# Side-chain replacements in a minibinder against a DUF2507 protein

The target is a DUF2507 domain-containing protein from Bacillaceae.

Target sequence: MVPMFAYELLRDILIPEMLGKDTDEISYWVGKHIARTFPLLSVEEISSFFKEAAWGHLELVEQNKKEMKLELTGEIVERRLLMHDEPSFRLEAGFIAEQIQSQKNIITEAHEEIAKRKKKVYFIVRWDLKDHVQGEI

Starting binder sequence: SREELLREYEELARALKRFKEEINSKEVLAYALALALSFIFYDEEEQDELEEEAFRRYGLENSPTFREYARALKRFVRAANQ

Here is the predicted structure of the unmutated complex.
């Protein structure tokens, strides 16, 4: 079980304090680095990682041949949305993008859409079938 | 305790700031932050392995500020798990 207060200190205090206006850009890279440390083989494994890491409950809600939509909920998500004016979810987006890119071997990017009133975050993950990744694992 | 955790947080933040001032690389800084978030999942042996990987990947074995940061991070995680 990950201690929530310690996690909050790192994600919502340390990172924005160190990065200022660069928080979103660098957090996306942070997520990609974590994904490279913990390579996962399926969307189901990504969801399991989110649960074990206390990042929240992540669920695939739509997918077609060029994109997927994931839904993030849970106690830590609700706390971050309530306790902070503009919490960043760029780290999670970067993590998901890197995992999906590795799984599909296609250049993949993600962005988040925060539904604060519904206490949810959506990730829109997109790839372009002509942008294959060369030699990347 | 919460008081102990906050003391270790202050030391961690200070150590990271010193490392950040030495490094002019967004990629290396992102990696250092990724380590912090990864360490919270691992025991001390696993943390040492991740630190060793950072040494190899970015040539950080001779960086006193990175070593200080890694030590502060381990103390923070230990306090978080108490």
């Amino acid at each position: 079980m990950v201690p929530m207060f310690a996690y909050e200190l790192l994600r919502d205090i340390l990172i924005p304090e160190m990065l200022g206006k660069d928080t979103d850009e660098i957090s996306y890279w942070v997520g990609k680095h974590i994904a490279r440390t913990f390579p996962l083989l399926s969307v189901e494994e990504i969801s399991s990682f989110f649960k074990e890491a206390a990042w929240g409950h992540l669920e695939l809600v739509e997918q077609n041949k060029k994109e997927m939509k994931l839904e993030l909920t849970g106690e830590i998500v609700e706390r971050r949305l309530l306790m902070h004016d503009e919490p960043s979810f760029r780290l999670e987006a970067g993590f998901i993008a890197e995992q999906i890119q590795s799984q599909k071997n296609i250049i993949t990017e993600a962005h988040e859409e925060i539904a604060k009133r519904k206490k949810k975050v959506y990730f829109i993950v997109r790839w372009d079938l002509k942008d294959h990744v060369q030699g990347e694992i | 305790s919460r008081e102990e955790l906050l003391r270790e947080y202050e030391e961690l933040a200070r150590a990271l700031k010193r490392f950040k001032e030495e490094i002019n690389s967004k990629e290396v800084l992102a990696y250092a932050l990724a380590l912090a978030l990864s360490f919270i999942f691992y025991d001390e042996e696993e943390q040492d392995e991740l630190e060793e990987e950072a040494f190899r990947r970015y040539g950080l074995e001779n960086s006193p500020t990175f070593r200080e940061y890694a030590r502060a991070l381990k103390r923070f995680v230990r306090a978080a798990n108490q």

All structures and outcomes described here are predictions from a structural model, and none has been verified by experiment.

## 1. Glu27→Pro

Glu27→Pro, in binder helix 2, is disfavored by the calculation. Both side chains only graze target His33, so the contacts do not explain the loss. Proline lacks a backbone amide hydrogen and may disturb the helix here. The starting design remains the running best.

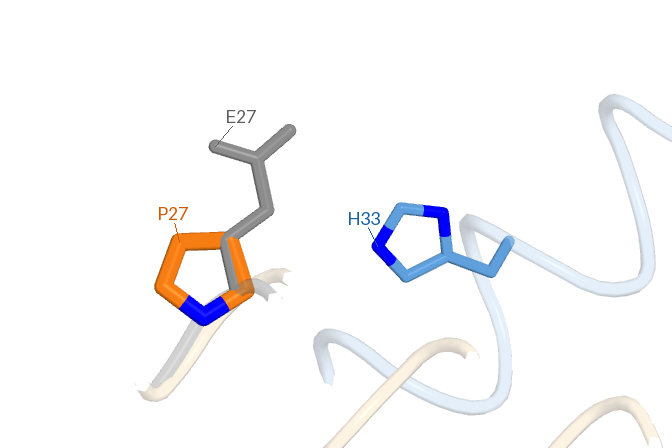
Glu27→Pro beside target His33, with the old side chain gray, the new one orange and the target blue. The close-ups each come from a single predicted structure, whose polar contacts are dashed; a bond that most other predictions lack is treated as absent in the text.

## 2. Ile40→Leu

With Ile40→Leu in helix 2, the design is more likely to bind, by the model, and becomes the running best. Isoleucine lies against target Val2, Pro3, Ala6 and Tyr7. Leucine keeps Val2 and Tyr7 and exchanges the others for Leu10. The side chains are equal in size, so the gain plausibly reflects leucine's more distant branch point or its greater preference for helices.

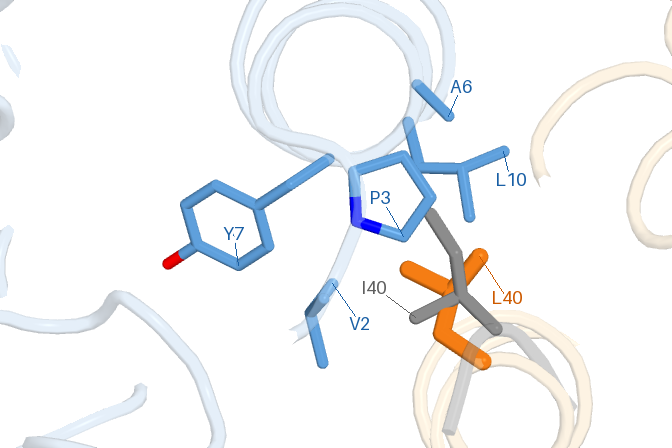
Ile40→Leu with target Val2, Pro3, Ala6, Tyr7 and Leu10.

## 3. Lys26→Pro, Ser38→Leu and Tyr42→Phe

Lys26→Pro and Ser38→Leu in helix 2, with Tyr42→Phe in the following loop, leave the prediction about the same and are not kept. Binder Leu38 reaches target Ile34 and Thr37 in addition to Phe38. However, binder Pro26 gives up a salt bridge to target Asp22, and binder Phe42 loses target Thr37. These changes may cancel.

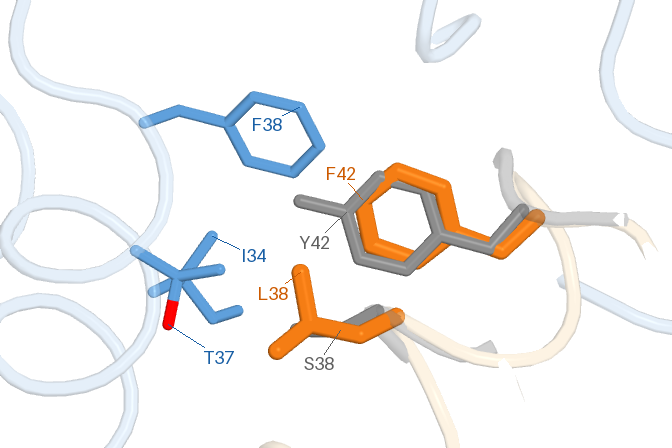
Ser38→Leu and Tyr42→Phe near target Ile34, Thr37 and Phe38.

## 4. Tyr9→Arg, Ala34→Glu and Ala80→Leu

This step combines Tyr9→Arg in helix 1, Ala34→Glu in helix 2 and Ala80→Leu in helix 4, and the predicted effect is strongly negative. The model can no longer place the binder reliably. Previously, the tyrosine covered target Leu9, Ile13 and Leu14, while binder Ala34 and Ala80 met target His33 and Pro3, respectively. Charge on a nonpolar patch or crowding at either alanine site could be responsible. All three replacements are discarded.

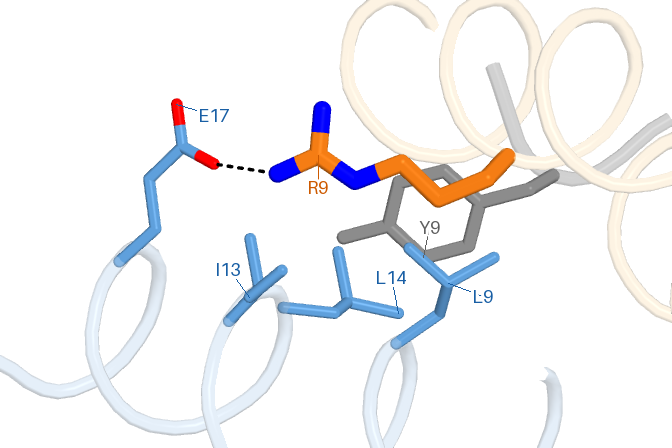
Tyr9→Arg with target Leu9, Ile13, Leu14 and Glu17.

## 5. Leu16→Lys and Ala80→Arg

Leu16→Lys in helix 1 and Ala80→Arg in helix 4 make the design far less likely to bind, by the model, and the running best stands. No dependable arrangement of the complex emerges. Lysine puts a charge where leucine rested on target Leu14 and Met18, and arginine adds bulk beside target Pro3. Either could disrupt the fit.

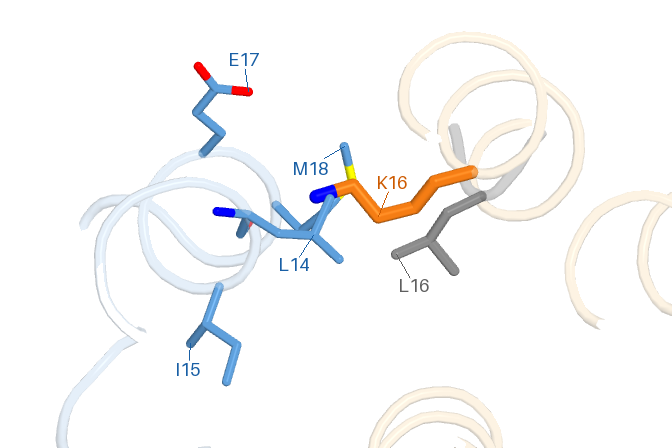
Leu16→Lys, overlaid on the earlier design's pose, with target Leu14, Ile15, Glu17 and Met18.

## 6. Lys20→Asn, Ala36→Leu and Ala80→Tyr

Lys20→Asn, Ala36→Leu and Ala80→Tyr, in helices 1, 2 and 4, are together strongly disfavored by the calculation and are dropped. Asparagine touches target Met18 but loses lysine's hydrogen bond to its backbone. The new leucine meets target Leu10, and the tyrosine spreads over target Pro3 and Ala6.

Elsewhere, binder Leu5, Tyr9 and Leu37 lose contact with target Leu9, Ile13 and Tyr7, respectively, suggesting that the added bulk pushes the surfaces apart. Steps 4 to 6 all enlarge binder position 80, which makes it a suspect, although none isolates it.

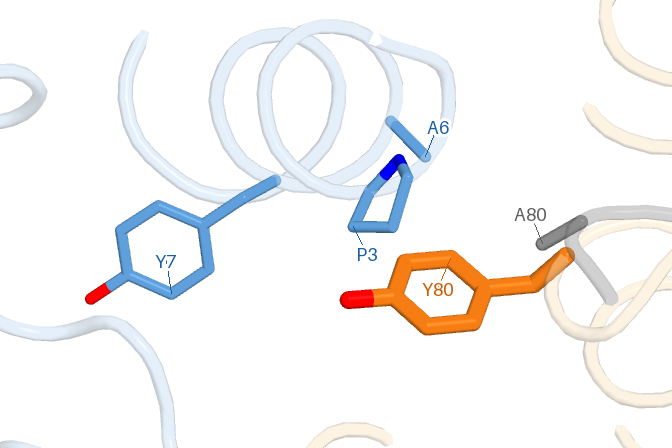
Ala80→Tyr beside target Pro3, Ala6 and Tyr7.

## 7. Tyr9→Leu and Ser38→Leu

For Tyr9→Leu in helix 1 with Ser38→Leu in helix 2, the predicted effect is neutral. The shorter residue at binder position 9 keeps target Leu9 but loses Ile13 and Leu14, including a hydrogen bond to the latter's backbone. Binder Leu12 now meets target Leu14, and binder Leu38 again adds target Ile34 and Thr37, perhaps compensating. Neither replacement is retained.

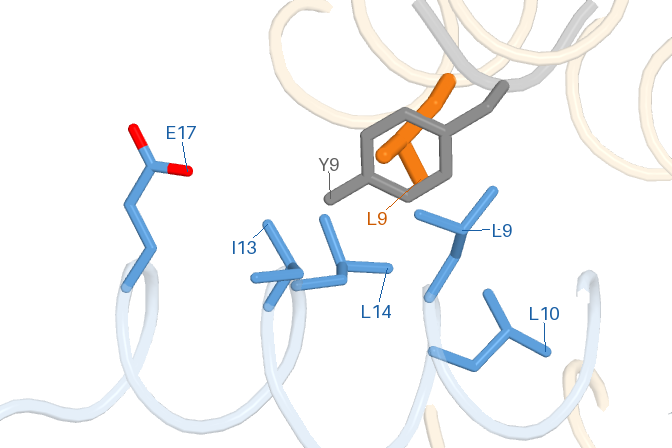
Tyr9→Leu with target Leu9, Leu10, Ile13 and Leu14.

## 8. Ala13→Arg

Ala13→Arg in helix 1 is neither favored nor disfavored by the calculation, and alanine stays. Alanine only skims target Leu14 and Met18, whereas arginine lies along Leu14 and forms a salt bridge with target Glu17. The ion pair may merely repay the cost of shedding water and ordering a flexible side chain.

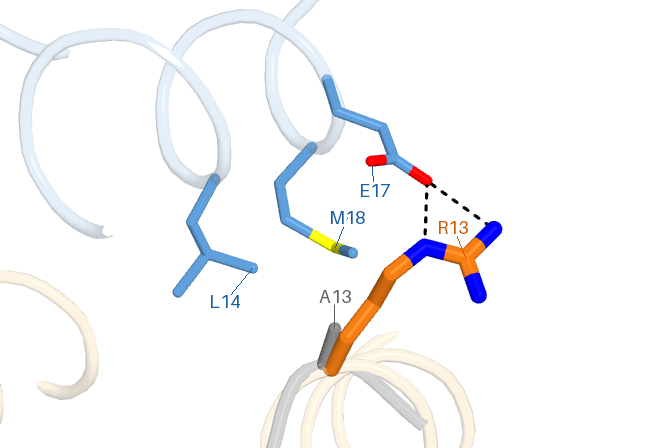
Ala13→Arg near target Leu14, Glu17 and Met18.

## 9. Tyr42→Met and Phe55→Glu

Tyr42→Met in the loop after helix 2 and Phe55→Glu in helix 3 have a positive predicted effect, and both enter the running best. Methionine keeps target Phe38 and loses Thr37, while binder position 55 has no lasting contact with the target in either form. The contacts do not account for the gain, and neither replacement can be credited alone.

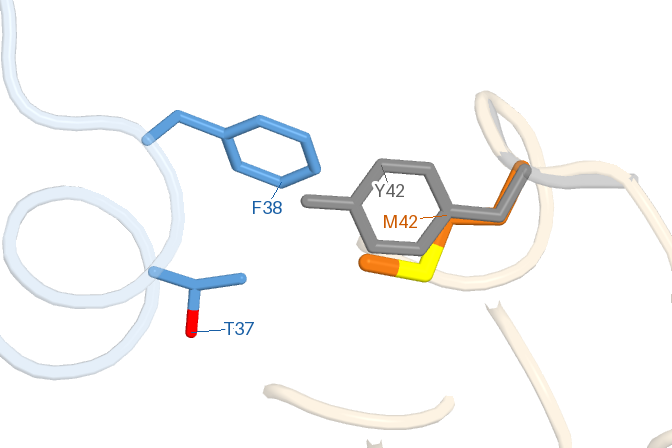
Tyr42→Met beside target Thr37 and Phe38.

## 10. Lys17→Tyr and Ala34→Lys

With Lys17→Tyr in helix 1 and Ala34→Lys in helix 2, the design is about as likely to bind, by the model, so the running best is unchanged. The new lysine lies against target His33 and Ile34 and hydrogen-bonds to Thr37. Possibly offsetting this, the tyrosine scarcely reaches target Met18. Binder Lys20 also loses its hydrogen bond to that residue, binder Lys26 its salt bridge to target Glu25, and binder Tyr31 its contact with target His33.

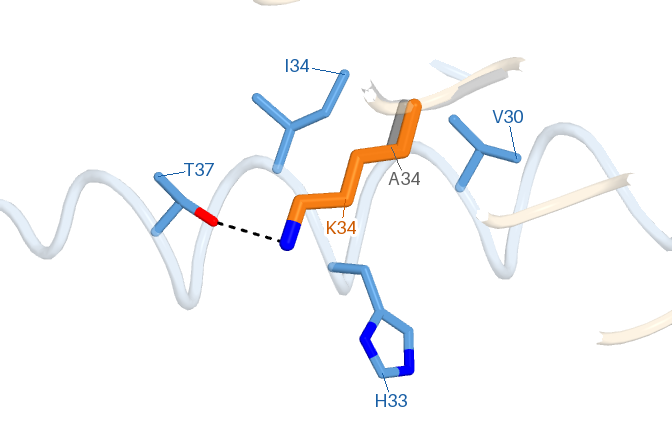
Ala34→Lys with target Val30, His33, Ile34 and Thr37.

## 11. Tyr9→Lys and Leu40→Ile

Tyr9→Lys in helix 1 and Leu40→Ile in helix 2 are disfavored by the calculation and set aside. Lysine gains a salt bridge to target Glu17 but leaves Ile13 and Leu14. Isoleucine loses target Val2 and Tyr7 and only brushes Leu10. Reversing step 2 probably contributes to the decline, and the lysine's share is unresolved.

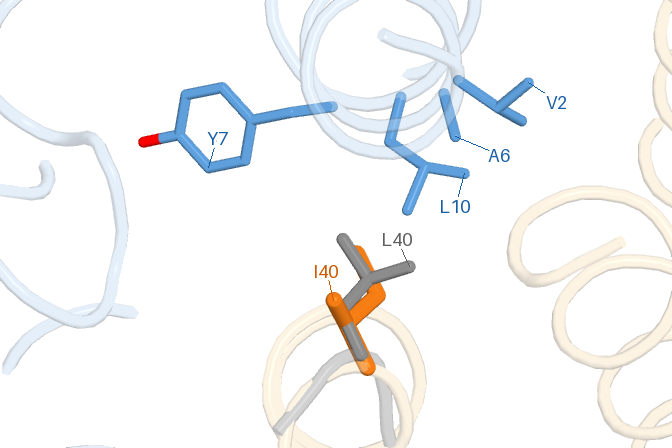
Leu40→Ile with target Val2, Ala6, Tyr7 and Leu10.

## 12. Tyr9→Phe, Glu27→Asp and Phe41→Leu

Tyr9→Phe in helix 1, with Glu27→Asp and Phe41→Leu in helix 2, is favored by the calculation and gives a new running best. Phenylalanine still covers target Leu9, Ile13 and Leu14 without tyrosine's hydrogen bond, suggesting that the hydroxyl is dispensable. Aspartate hydrogen-bonds to target His33, which the longer glutamate hardly engaged.

The leucine retains target Val2, Phe38, Phe49 and Ala53 and adds Glu52. Binder Leu33 and Ala36 also gain target Leu14 and Leu10, respectively. Helix 2 may be seated more closely, but the benefit belongs to the three replacements together.

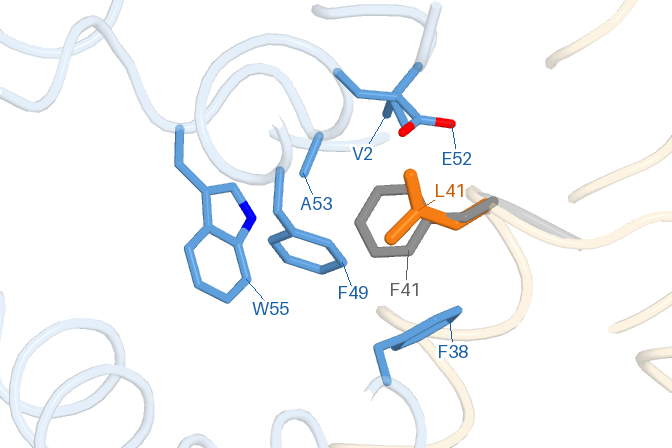
Phe41→Leu among target Val2, Phe38, Phe49, Glu52, Ala53 and Trp55.

## 13. Glu49→Ala

Glu49→Ala in helix 3 has no appreciable predicted effect and is not adopted. Neither side chain makes persistent contact with the target, consistent with a position that contributes little to the interface.

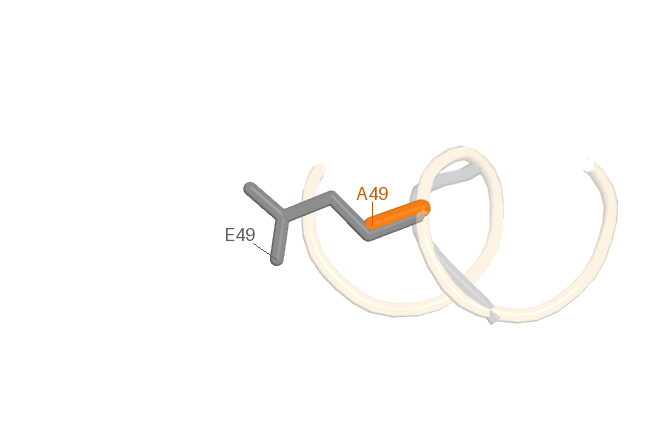
Glu49→Ala, with no target residue near enough to draw.

## 14. Phe9→Val, Lys17→Arg and Phe76→Tyr

Phe9→Val and Lys17→Arg in helix 1, with Phe76→Tyr in helix 4, are neutral in the calculation and are not carried forward. Valine loses target Ile13 and Leu14, although binder Leu12 picks up the latter. Arginine trades contact with target Met18 for a salt bridge to Glu17. Tyrosine hydrogen-bonds to the backbone of target Ala6 but loses Leu9. The new polar interactions may balance the lost packing.

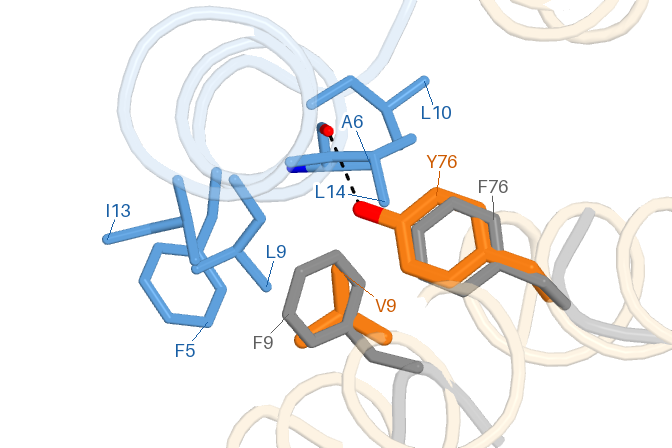
Phe76→Tyr and Phe9→Val with target Ala6, Leu9, Leu10, Ile13 and Leu14.

## 15. Lys26→Arg

Lys26→Arg in helix 2 leaves the design about as likely to bind, by the model, and lysine is retained. Arginine preserves the salt bridge to target Glu25 and the contact with Ile26, but not the bridge to Asp22. The exact pairing at this acidic patch appears to matter little.

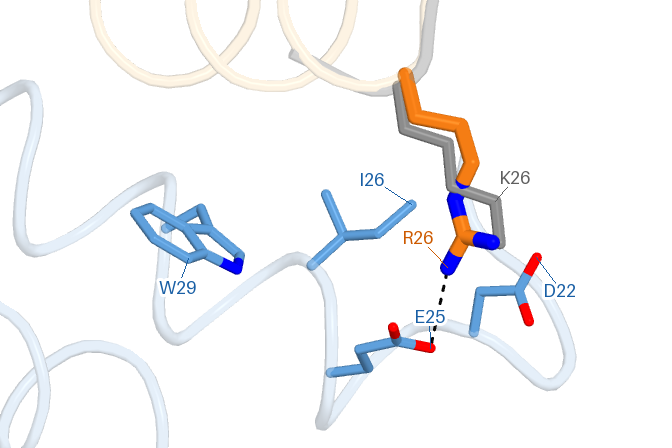
Lys26→Arg near target Asp22, Glu25, Ile26 and Trp29.

## 16. Ala36→Pro

The predicted effect of Ala36→Pro in helix 2 is negligible, and the running best stands. Proline keeps alanine's contact with target Leu10. Nearby, binder Leu33 exchanges target Leu14 and Val30 for Met18, binder Ala34 gains target Ile34, and binder Lys26 loses target Asp22. The modelled helix seems to adjust, although proline usually destabilizes helices.

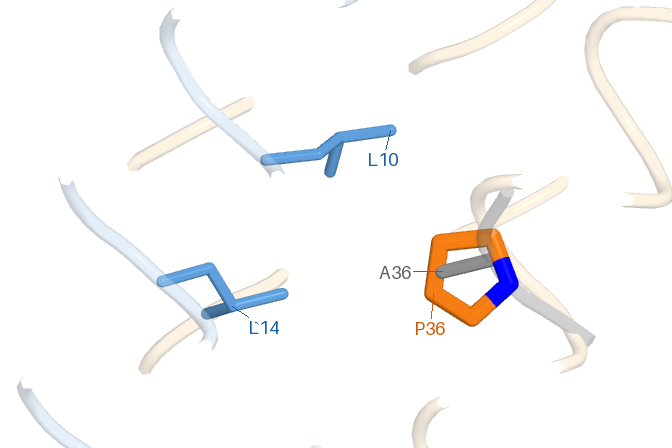
Ala36→Pro beside target Leu10 and Leu14.

## What the predictions favor

The overall best design comes from step 12 and carries Tyr9→Phe, Glu27→Asp, Ile40→Leu, Phe41→Leu, Tyr42→Met and Phe55→Glu. By the model, it is far more likely to bind than the starting design, and its interface is predicted with confidence.

Final binder sequence: SREELLREFEELARALKRFKEEINSKDVLAYALALALSFLLMDEEEQDELEEEAERRYGLENSPTFREYARALKRFVRAANQ

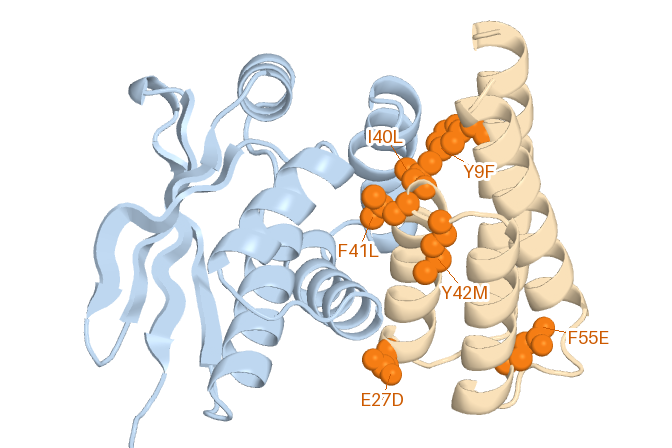
The final complex, with the target pale blue, the binder pale orange and the replaced side chains as orange spheres.

The predictions favor a largely nonpolar binding face. Binder Leu5, Leu6, Phe9, Leu16 and Phe76 cover the target's helical surface from Phe5 to Met18. Along helix 2, binder Leu33 and Leu37 bridge that surface to target Val30 and Ile34, while binder Leu41 and Met42 meet target Phe38. Leucine over isoleucine at binder position 40 is the only gain shown in isolation.

Among polar residues, the favored design places binder Asp27 against target His33, Lys20 at the backbone of target Met18, and Lys26 by target Asp22 and Glu25. Designs that add a salt bridge to target Glu17 show no net predicted gain.

The calculations argue against proline at binder position 27. Less certainly, because these replacements occur only in combinations, they argue against positive charge at positions 9 and 16 and bulk at position 80. They favor keeping hydrophobic side chains at the first two and a small one, such as alanine, at the last.